Reading a nanobody interface, one step at a time

The target is a carboxymuconolactone decarboxylase-like domain-containing protein from Comamonadaceae, possibly just one domain of it: MKKQSSAFQAGLAMRKQVLGADYVEKSLAEADEFNRPFQEILTEFAWGTVWTRPGLSLKTRSMLTLAMCVALNRPHEVKLHLRGAVRNGCTDEEIRELLLHAFIYCGGPAAVDGFNNVRALLPTIRAEESAKAGQAADSGTAGKGSKGPKADKPDKAAKNGKAGKGGKARKAAGTIAPPDQARAAGKRAPRSNAT

The starting binder is a 117-residue nanobody (VHH): QVQLAESGGGLVQPGGSLRLSCSASGGTFSRYVMGWYRQAPGKQRELVASILGIIENVTNYADSVKGRFTISRDNVEKRVYLEMNNLKPEDTAVYYCNAYGAGRDYWGQGTQVTVSS

The predicted pose of the binder on its target:
């Protein structure tokens, strides 16, 4: 009943837009009596009130969030918001520049951890993107040259994701890789309290 | 500053279909979370469906309408639609278009949907 507020529903939609529907649905489904109030406030306030503001693009908000997580040494949040940054159109080059910039202001150890976490996860995230594009093509019109390269939906958002081909495409061409590669990103489920 | 206008309501038989439309003016349409809510007499207003389409369309549906209703949006014409199929008497309500952004929401005046034989 309380979940009918427009603020909560807007926060839920924004959280799913940035972090992915599967992750968010799992986080909310796993909430129990102890943490449900936190999950509700997080969704309504952080995502419904701040992330919906038009003053910064989603891409800019994700880059700021990722940089702050690196600075605060929050590795599970770094991994989660790396996915958000990719979804919001950050390129590999932009993520690298973010880490280099954070090195200057946050110190070497934070930067080393940031680079290690990103290097460990980013190829998996890119492979997942390629697999989803290939899977959509297979179920629709074959995986060749049909609609836009990355799947139709991400093409709109991928105006920024076009930049995500930073670095030569890995030639993961034709990779209908099983989705279970996503599990390398975090042990089992990420901690469900991500912002 | 955001103005919303609904249309497409009416009387329909059980099992029938209707298509609601909501036009938006003002604000940055693509950044708003758009939604349809409904309120039956004597009940609280409830979510029917919501959609956000910045990167890709992210939709959410009330359980009571999943599989029967489809929300969509047209960012060029600044419109949101609700396709309602297999309508039931329980779907009878005033349907409101909602736009939410920056911690504020905006509501249309509502359109009546009546499902009755």
């Amino acid at each position: 009943m309380k979940k009918q507020s427009s603020a909560f529903q807007a926060g839920l939609a924004m959280r799913k837009q940035v972090l992915g529907a599967d992750y968010v649905e799992k986080s909310l489904a796993e909430a129990d009596e102890f943490n449900r109030p936190f999950q509700e406030i997080l969704t309504e306030f952080a995502w419904g009130t701040v992330w919906t503001r038009p003053g910064l693009s989603l891409k800019t908000r994700s880059m700021l969030t990722l940089a702050m997580c690196v600075a605060l040494n929050r590795p599970h949040e770094v991994k989660l918001h790396l996915r958000g940054a990719v979804r919001n159109g950050c390129t590999d080059e932009e993520i690298r520049e973010l880490l280099l910039h954070a090195f200057i202001y946050c110190g070497g150890p934070a930067a080393v951890d940031g680079f290690n976490n990103v290097r460990a996860l980013l190829p998996t995230i890119r492979a997942e993107e390629s697999a989803k594009a290939g899977q959509a093509a297979d179920s629709g019109t074959a995986g060749k040259g049909s609609k836009g390269p990355k799947a139709d939906k991400p093409d709109k958002a991928a105006k920024n994701g076009k930049a995500g081909k930073g670095g030569k495409a890995r030639k993961a061409a034709g990779t209908i890789a099983p989705p279970d590669q996503a599990r390398a990103a975090g042990k089992r489920a990420p901690r469900s309290n991500a912002t | 500053q955001v103005q919303l206008a609904e249309s497409g309501g009416g009387l329909v038989q059980p099992g029938g279909s209707l298509r609601l439309s909501c036009s938006a003016s003002g604000g940055t349409f693509s950044r708003y979370v758009m939604g349809w809510y409904r309120q039956a007499p004597g009940k609280q207003r409830e979510l029917v469906a919501s959609i956000l389409g910045i990167i890709e369309n992210v939709t959410n549906y009330a359980d009571s309408v999943k599989g029967r209703f489809t929300i969509s949006r047209d960012n060029v014409e600044k419109r949101v639609y609700l396709e309602m199929n297999n309508l039931k008497p329980e779907d009878t309500a005033v349907y409101y278009c909602n736009a939410y952004g920056a911690g504020r929401d905006y509501w249309g005046q509502g359109t009546q949907v009546t499902v009755s034989s």

Residues are numbered sequentially along each chain, not by an antibody scheme. The nanobody starts out against a target helix spanning S6 to Q17, with further contacts around target G48, T52, R53, L58, R87 and N88. Its three binding loops (CDR1, CDR2 and CDR3) and part of its framework take part. All structures and binding effects here are inferred by computation, not observed. Every mutation is in the binder, and each step is made from and compared with the running best.

1. What does T59Q do in CDR2, where T59 has no stable contact with the target? Predicted binding is essentially unchanged, so the starting design stays. Glutamine finds no lasting partner either, which probably explains why the exchange of polar side chains matters so little.

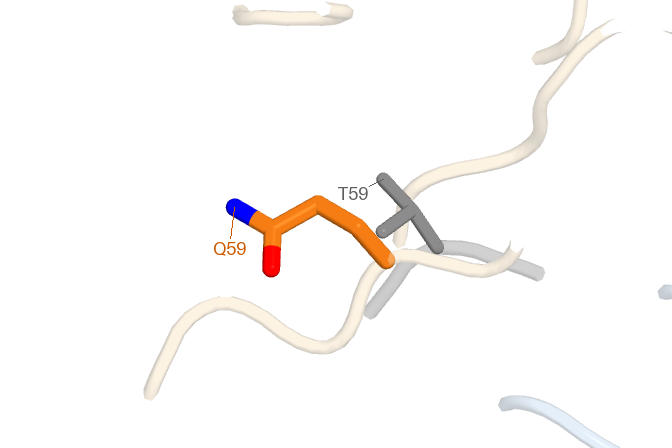
T59Q is shown with the old side chain gray and the new one orange; target residues, blue in these close-ups, are too distant to appear here. Only one of the repeated predictions is pictured each time, with dashes for its possible hydrogen bonds; the discussion ignores those that don't recur across predictions.

2. V33 in CDR1 rests against target A10 and A13. How does V33I fare? It is a poorer predicted binder and is dropped. The complex cannot be modelled reliably, so new contacts are unknown. Alanines let a partner come close to a helix, and there may be no room for an extra carbon.

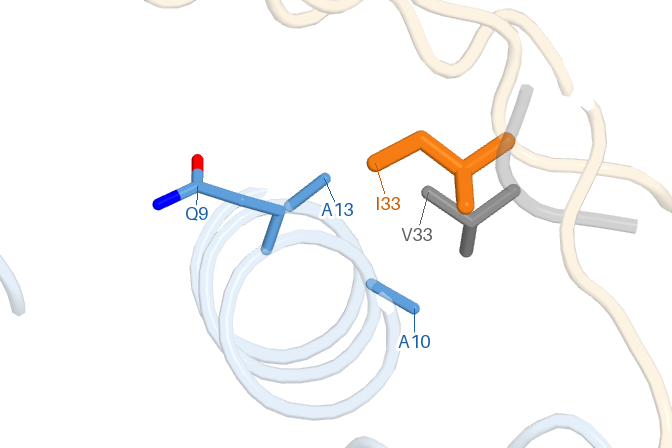
V33I is shown with target Q9, A10 and A13.

3. In CDR2, S50 has no regular partner and L52 lies against target A13, M14 and Q17, while G101 in CDR3 only grazes target T52. What follows from S50A/L52V/G101Q? The set is predicted to boost binding greatly and becomes the running best. A50 stays out of contact, V52 keeps target A13 and Q17, and Q101 reaches target P54, while binder V33 loses target A13. A smaller side chain against the helix and added contact with the proline could both help, but their shares cannot be separated.

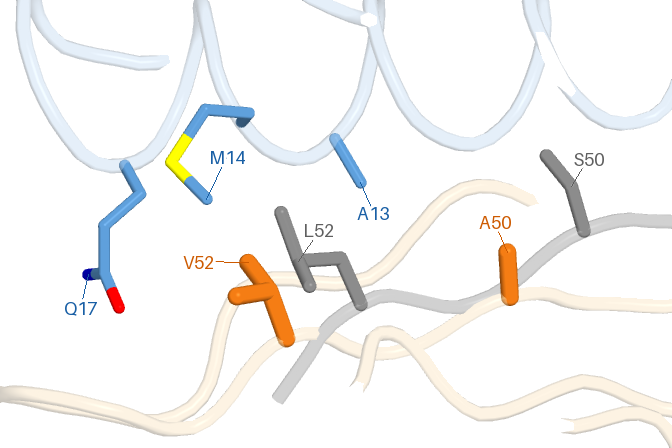
L52V and S50A are shown with target A13, M14 and Q17.

4. In CDR2, I55 touches target Q17 and N88, E56 forms a salt bridge with target R87, and both hydrogen-bond to target Q17 through their backbones. V58 lies against target K16 and Q17. What about I55T/E56D/V58I? This is a poorer predicted binder and is set aside. T55 hydrogen-bonds to target Q17 and I58 keeps valine's partners, but D56 has no lasting contact. Aspartate may be too short to reach the arginine, a loss that small gains at binder R31 and V52 apparently do not offset.

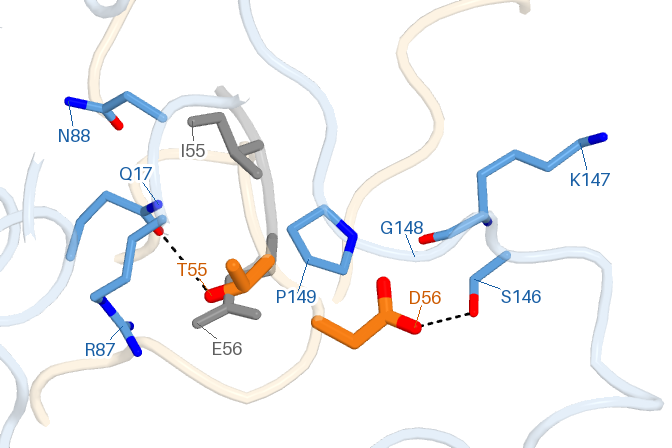
E56D and I55T are shown with target Q17, R87 and N88.

5. Binder V58 meets target K16 and Q17. In CDR3, A102 touches target R53 and makes a backbone hydrogen bond to target T52, and G103 skims target G48. Where does V58Q/A102T/G103L lead? It is predicted to diminish binding sharply and is discarded. No dependable arrangement emerges. All three residues grow, so crowding is plausible, though no one site can be blamed.

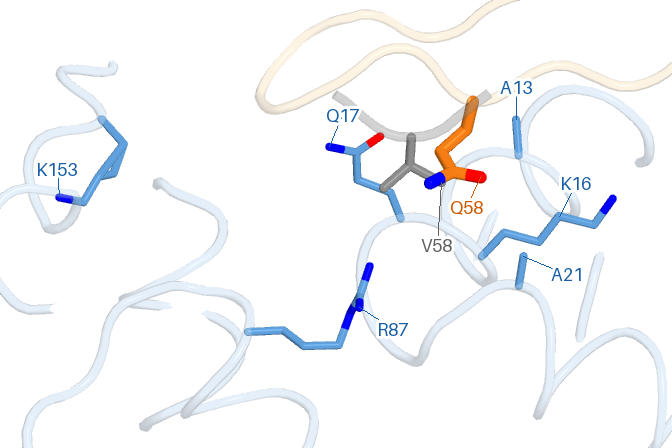
V58Q is shown with target A13, K16, Q17 and A21.

6. How does I55V/E56D/A102M do, given that I55 meets target Q17 and N88, E56 meets target Q17 and R87, and A102 meets target T52 and R53? It is a much poorer predicted binder and is not kept. Its placement on the target is uncertain. Shortening two CDR2 side chains may weaken their hold, while methionine adds bulk in CDR3.

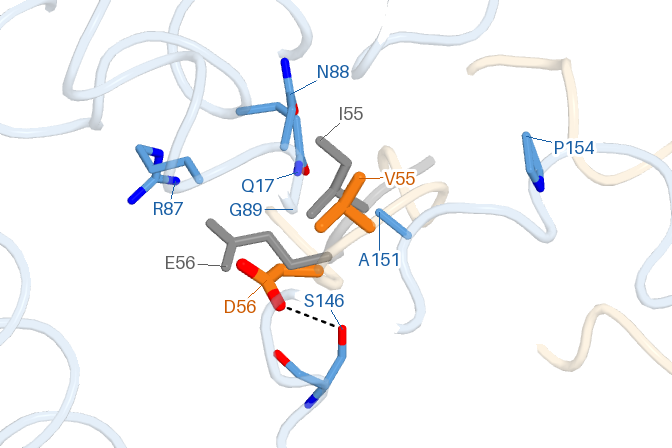
E56D and I55V are shown with target Q17, R87 and N88.

7. Binder V33 now touches only target A10, I55 touches target Q17 and N88, and A102 sits by target T52 and R53. What is the effect of V33L/I55T/A102G? It is predicted to diminish binding severely, and the running best stands. With no trustworthy model, the cause is open. Leucine could crowd the helix, as isoleucine may have in step 2, and glycine could loosen CDR3.

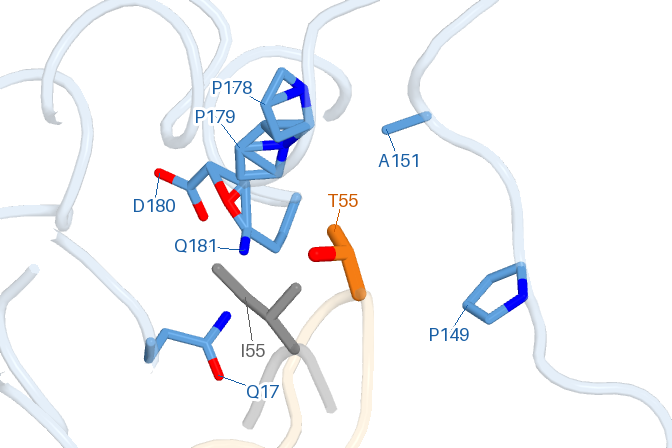
I55T is shown with target Q17, P149 and A151.

8. R31 in CDR1 hydrogen-bonds to the backbone of target R53, and binder E56 pairs with target R87. Y100 in CDR3 touches target S6, A7, A10, G48 and T52 and hydrogen-bonds to the G48 backbone. What happens with R31K/E56K/Y100W? The result is a far poorer predicted binder, with no settled position on the target, and is rejected. Lysine at 56 would put a positive charge where the target offers arginine, but the other two mutations also alter established contacts.

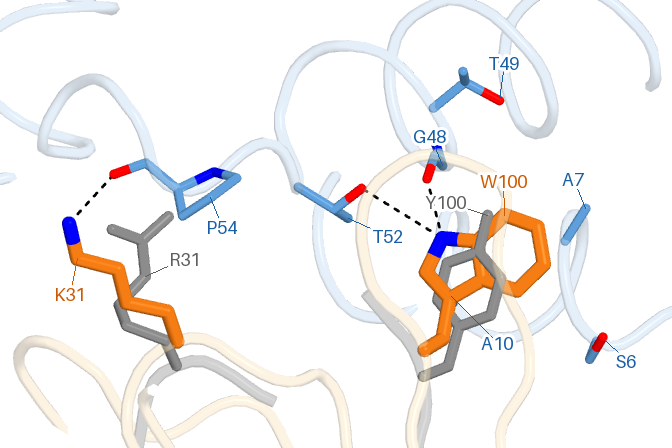
Y100W and R31K are shown with target S6, A7, A10, G48, T52 and P54.

9. Binder A102 lies against target R53, its backbone bonded to target T52. What does A102D bring? It is predicted to diminish binding and is left behind. D102 keeps both contacts and adds a salt bridge to target R53, and binder R31 gains a hydrogen bond to the backbone of target L56. These contacts do not explain the decline. Stripping water from a charged group may cost more than the new pairing returns.

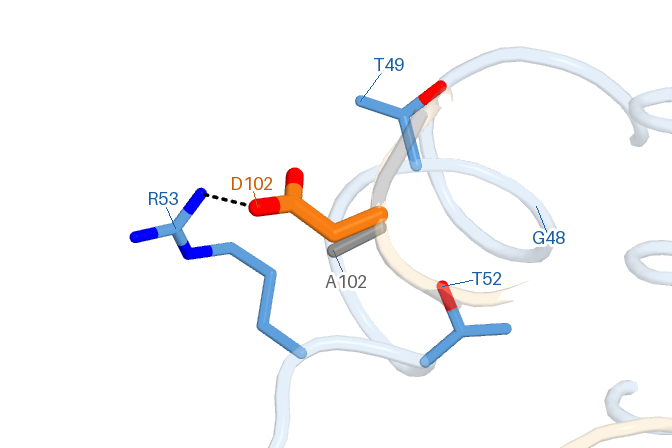
A102D is shown with target G48, T49, T52 and R53.

10. With binder I55 on target Q17 and N88, V58 on target K16 and Q17, and Q101 on target P54, how does I55T/V58I/Q101R turn out? It is a much poorer predicted binder and goes no further. The model is too uncertain to read contacts from. Arginine might be unwelcome near target R53, although the two CDR2 mutations also belong to the losing set in step 4.

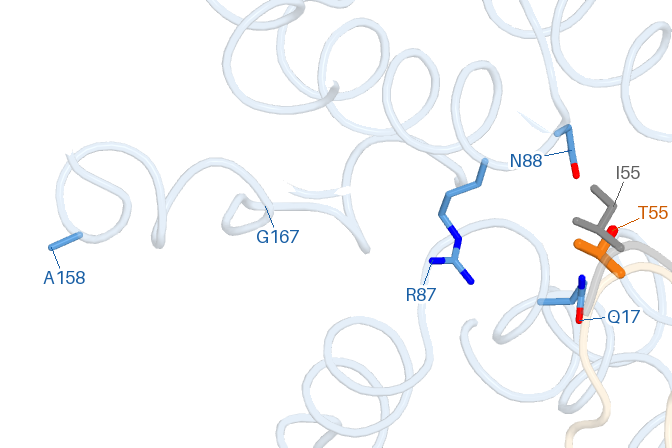
I55T is shown with target Q17, R87 and N88.

11. What comes of E56P/Y100M/Q101I, which changes the binder's partners for target R87, for the patch around target A10 and G48, and for target P54? It is predicted to diminish binding heavily and is dropped. No reliable complex results. Proline removes a charge and constrains the backbone, methionine lacks tyrosine's ring and hydroxyl, and isoleucine branches close to the backbone. Any of these could contribute.

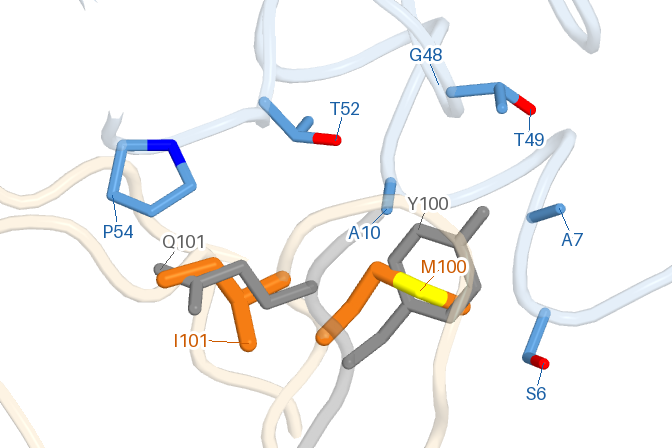
Y100M and Q101I are shown with target S6, A7, A10, G48, T52 and P54.

12. Binder R31 hydrogen-bonds to the backbone of target R53. How does R31T compare? It is a poorer predicted binder, so arginine stays. T31 makes no persistent contact. As the only mutation, it suggests that this position benefits from a long hydrogen-bond donor able to reach the target loop.

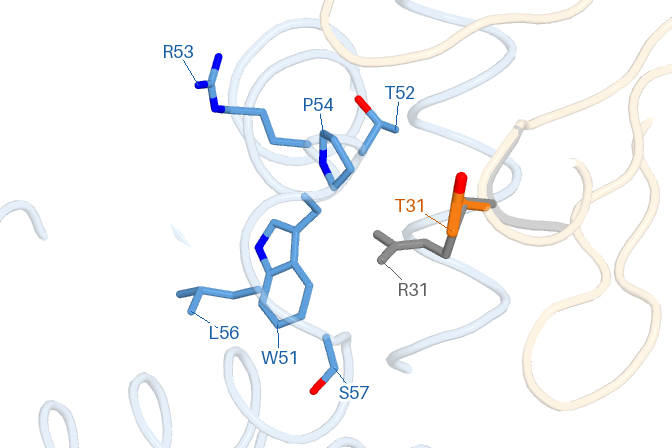
R31T is shown with target T52, R53, P54 and L56.

13. Binder V58 lies against target K16 and Q17. What does V58S do? It is predicted to boost binding and becomes the running best. S58 keeps both neighbours and adds hydrogen bonds to target Q17, including its backbone. Binder V52 regains target M14 and bonds to target Q17 through its own backbone, and binder R31 reaches the backbone of target L56. A small hydroxyl probably suits this polar spot because it can bond where valine only touches.

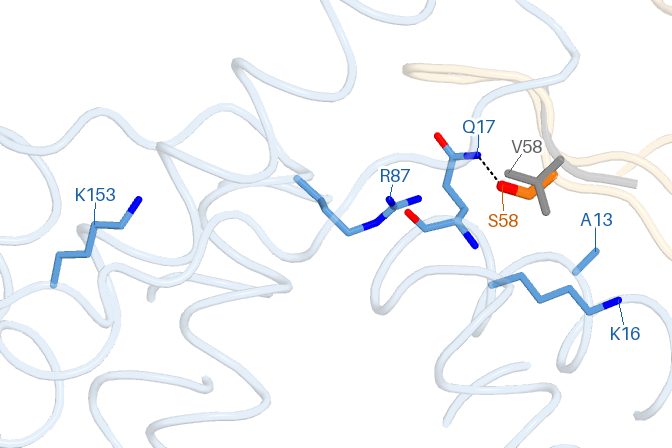
V58S is shown with target A13, K16 and Q17.

14. Binder A102 still meets target T52 and R53. What is the outcome of A102H? The mutation is predicted to diminish binding and is not retained here. H102 makes the same contacts as alanine, while a backbone hydrogen bond to target Q17 passes from binder V52 to I54. The contacts offer no clear reason for the loss.

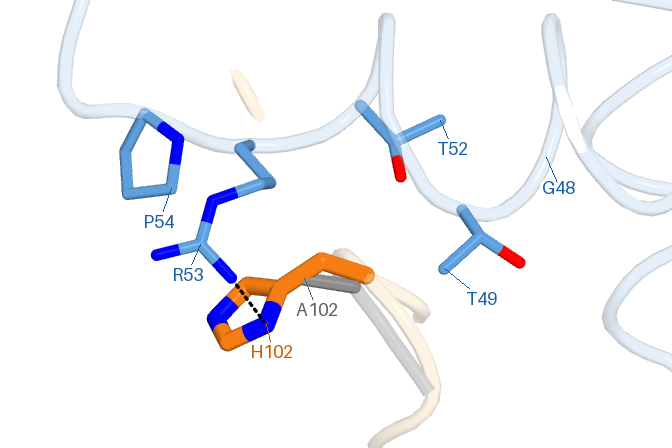
A102H is shown with target G48, T49, T52, R53 and P54.

15. Binder R31 bonds to the backbones of target R53 and L56, I54 in CDR2 touches target L58, and Y100 spans the patch around target A10 and G48. How does R31V/I54Y/Y100W perform? It is a far poorer predicted binder and is discarded. The nanobody shifts, and V31 has no stable contact. Y54 adds target N88 and a bond to the backbone of target K59, and W100 keeps most of tyrosine's contacts. However, binder V52 and I55 lose their backbone bonds to target Q17. The larger rings may displace CDR2, compounding the loss of arginine.

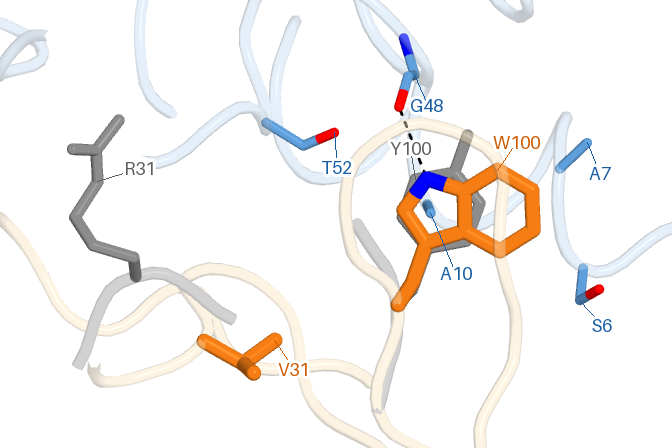
Y100W and R31V are shown with target S6, A7, A10, G48 and T52, the old binder laid onto the new pose.

16. Binder V52 contacts target A13, M14 and Q17, N57 in CDR2 brushes target Q17, and Y100 holds its broad patch. What does V52N/N57R/Y100A yield? It is predicted to diminish binding greatly and is rejected. Its position on the target cannot be trusted. Losing the aromatic ring and putting a polar amide against a largely nonpolar surface are both plausible costs, and the role of binder R57 is unknown.

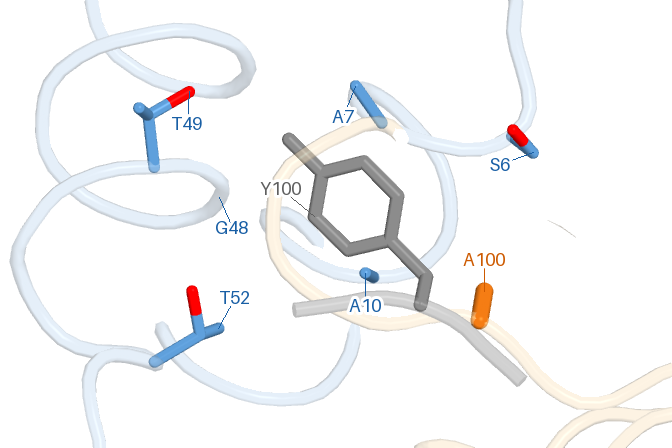
Y100A is shown with target S6, A7, A10, G48 and T52.

17. G53 in CDR2 has no regular partner, binder T59 now makes a backbone hydrogen bond to target K16, and binder A102 meets target T52 and R53. What about G53S/T59Q/A102H? This is a better predicted binder and becomes the running best. The nanobody shifts: S53 hydrogen-bonds to target Q17, Q59 only grazes target K16 and A21, and H102 adds target T49. Binder I55 and E56 make new contacts with target R87, while binder Y37 loses target S6, I54 loses target L58, and V52 loses its bond to target Q17. Alone, T59Q was neutral on the starting design and A102H unfavorable, so the serine or the combination may be responsible. G53S is untested alone.

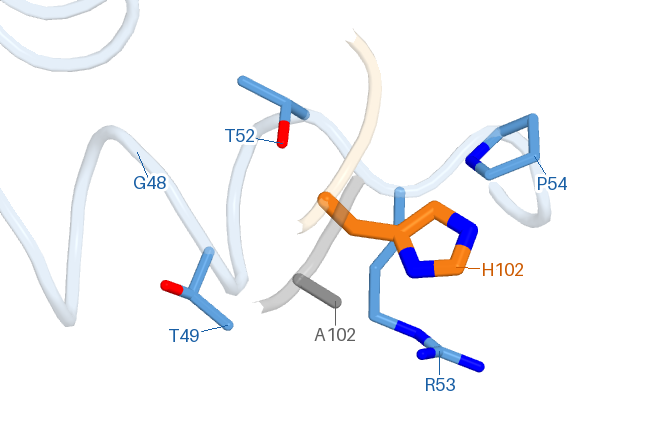
A102H is shown with target G48, T49, T52, R53 and P54.

18. In CDR2, I51 skims target A13, V52 lies against target A13, M14 and Q17, and S58 now only brushes target K16, Q17 and nearby residues. What results from I51V/V52I/S58G? The set is predicted to diminish binding sharply and is not kept. No convincing complex forms in the model. Extra bulk at 52 or a more flexible loop could be responsible, but the mutations cannot be told apart.

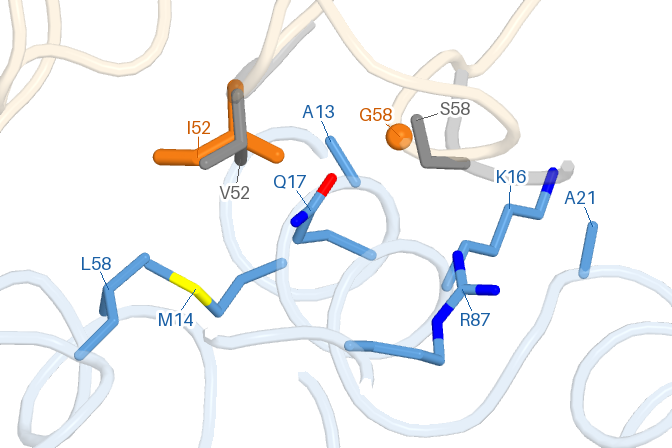
V52I and S58G are shown with target A13, M14, K16 and Q17.

The best design overall comes from step 17 and carries S50A/L52V/G53S/V58S/T59Q/G101Q/A102H. It is a far better predicted binder than the start, with a confidently modelled interface: QVQLAESGGGLVQPGGSLRLSCSASGGTFSRYVMGWYRQAPGKQRELVAAIVSIIENSQNYADSVKGRFTISRDNVEKRVYLEMNNLKPEDTAVYYCNAYQHGRDYWGQGTQVTVSS

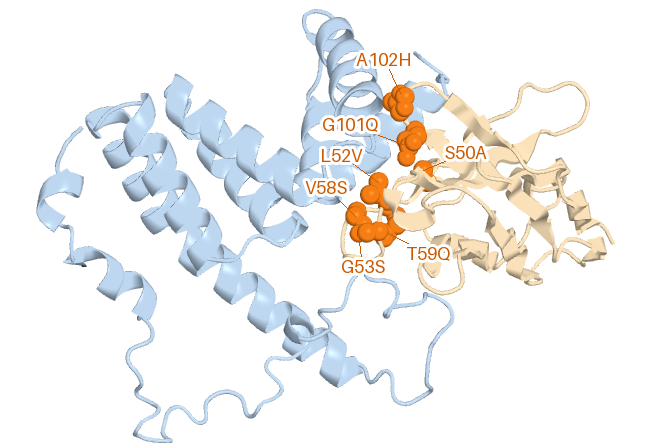
The final complex is shown with the target pale blue, the binder pale orange and the side chains that differ from the start as orange spheres.

Against this target, the predictions favor compact nonpolar side chains on the helix face: binder V33 at target A10, and binder V52 at target A13, M14 and Q17. They also favor small polar residues near target Q17. Serine at binder 58 helps on its own, although its contacts later fade, and binder S53 supplies a hydrogen bond in the final model. There, binder I55 and E56 meet target R87, and binder N57 bonds to the backbone of target A21 and D22. The framework contributes too, with N60 bonding to target Q9 and K16, and K66 pairing with target E25.

On the other side of the site, the predictions favor the long donor R31 for the backbone of target R53 and L56, despite the like charge of target R61 nearby. The binder's aromatic Y100 bridges the helix and target G48, Q101 rests on target P54, and D105 bonds to target S6. Position 102 depends on context, with histidine succeeding only alongside other mutations.

The clearest changes to avoid are enlarging binder 33, shortening binder 31 and putting aspartate at 102, even though it forms a salt bridge. Every set that replaces binder I55, E56 or Y100 is also predicted to diminish binding, which argues for keeping them, though none is tested alone.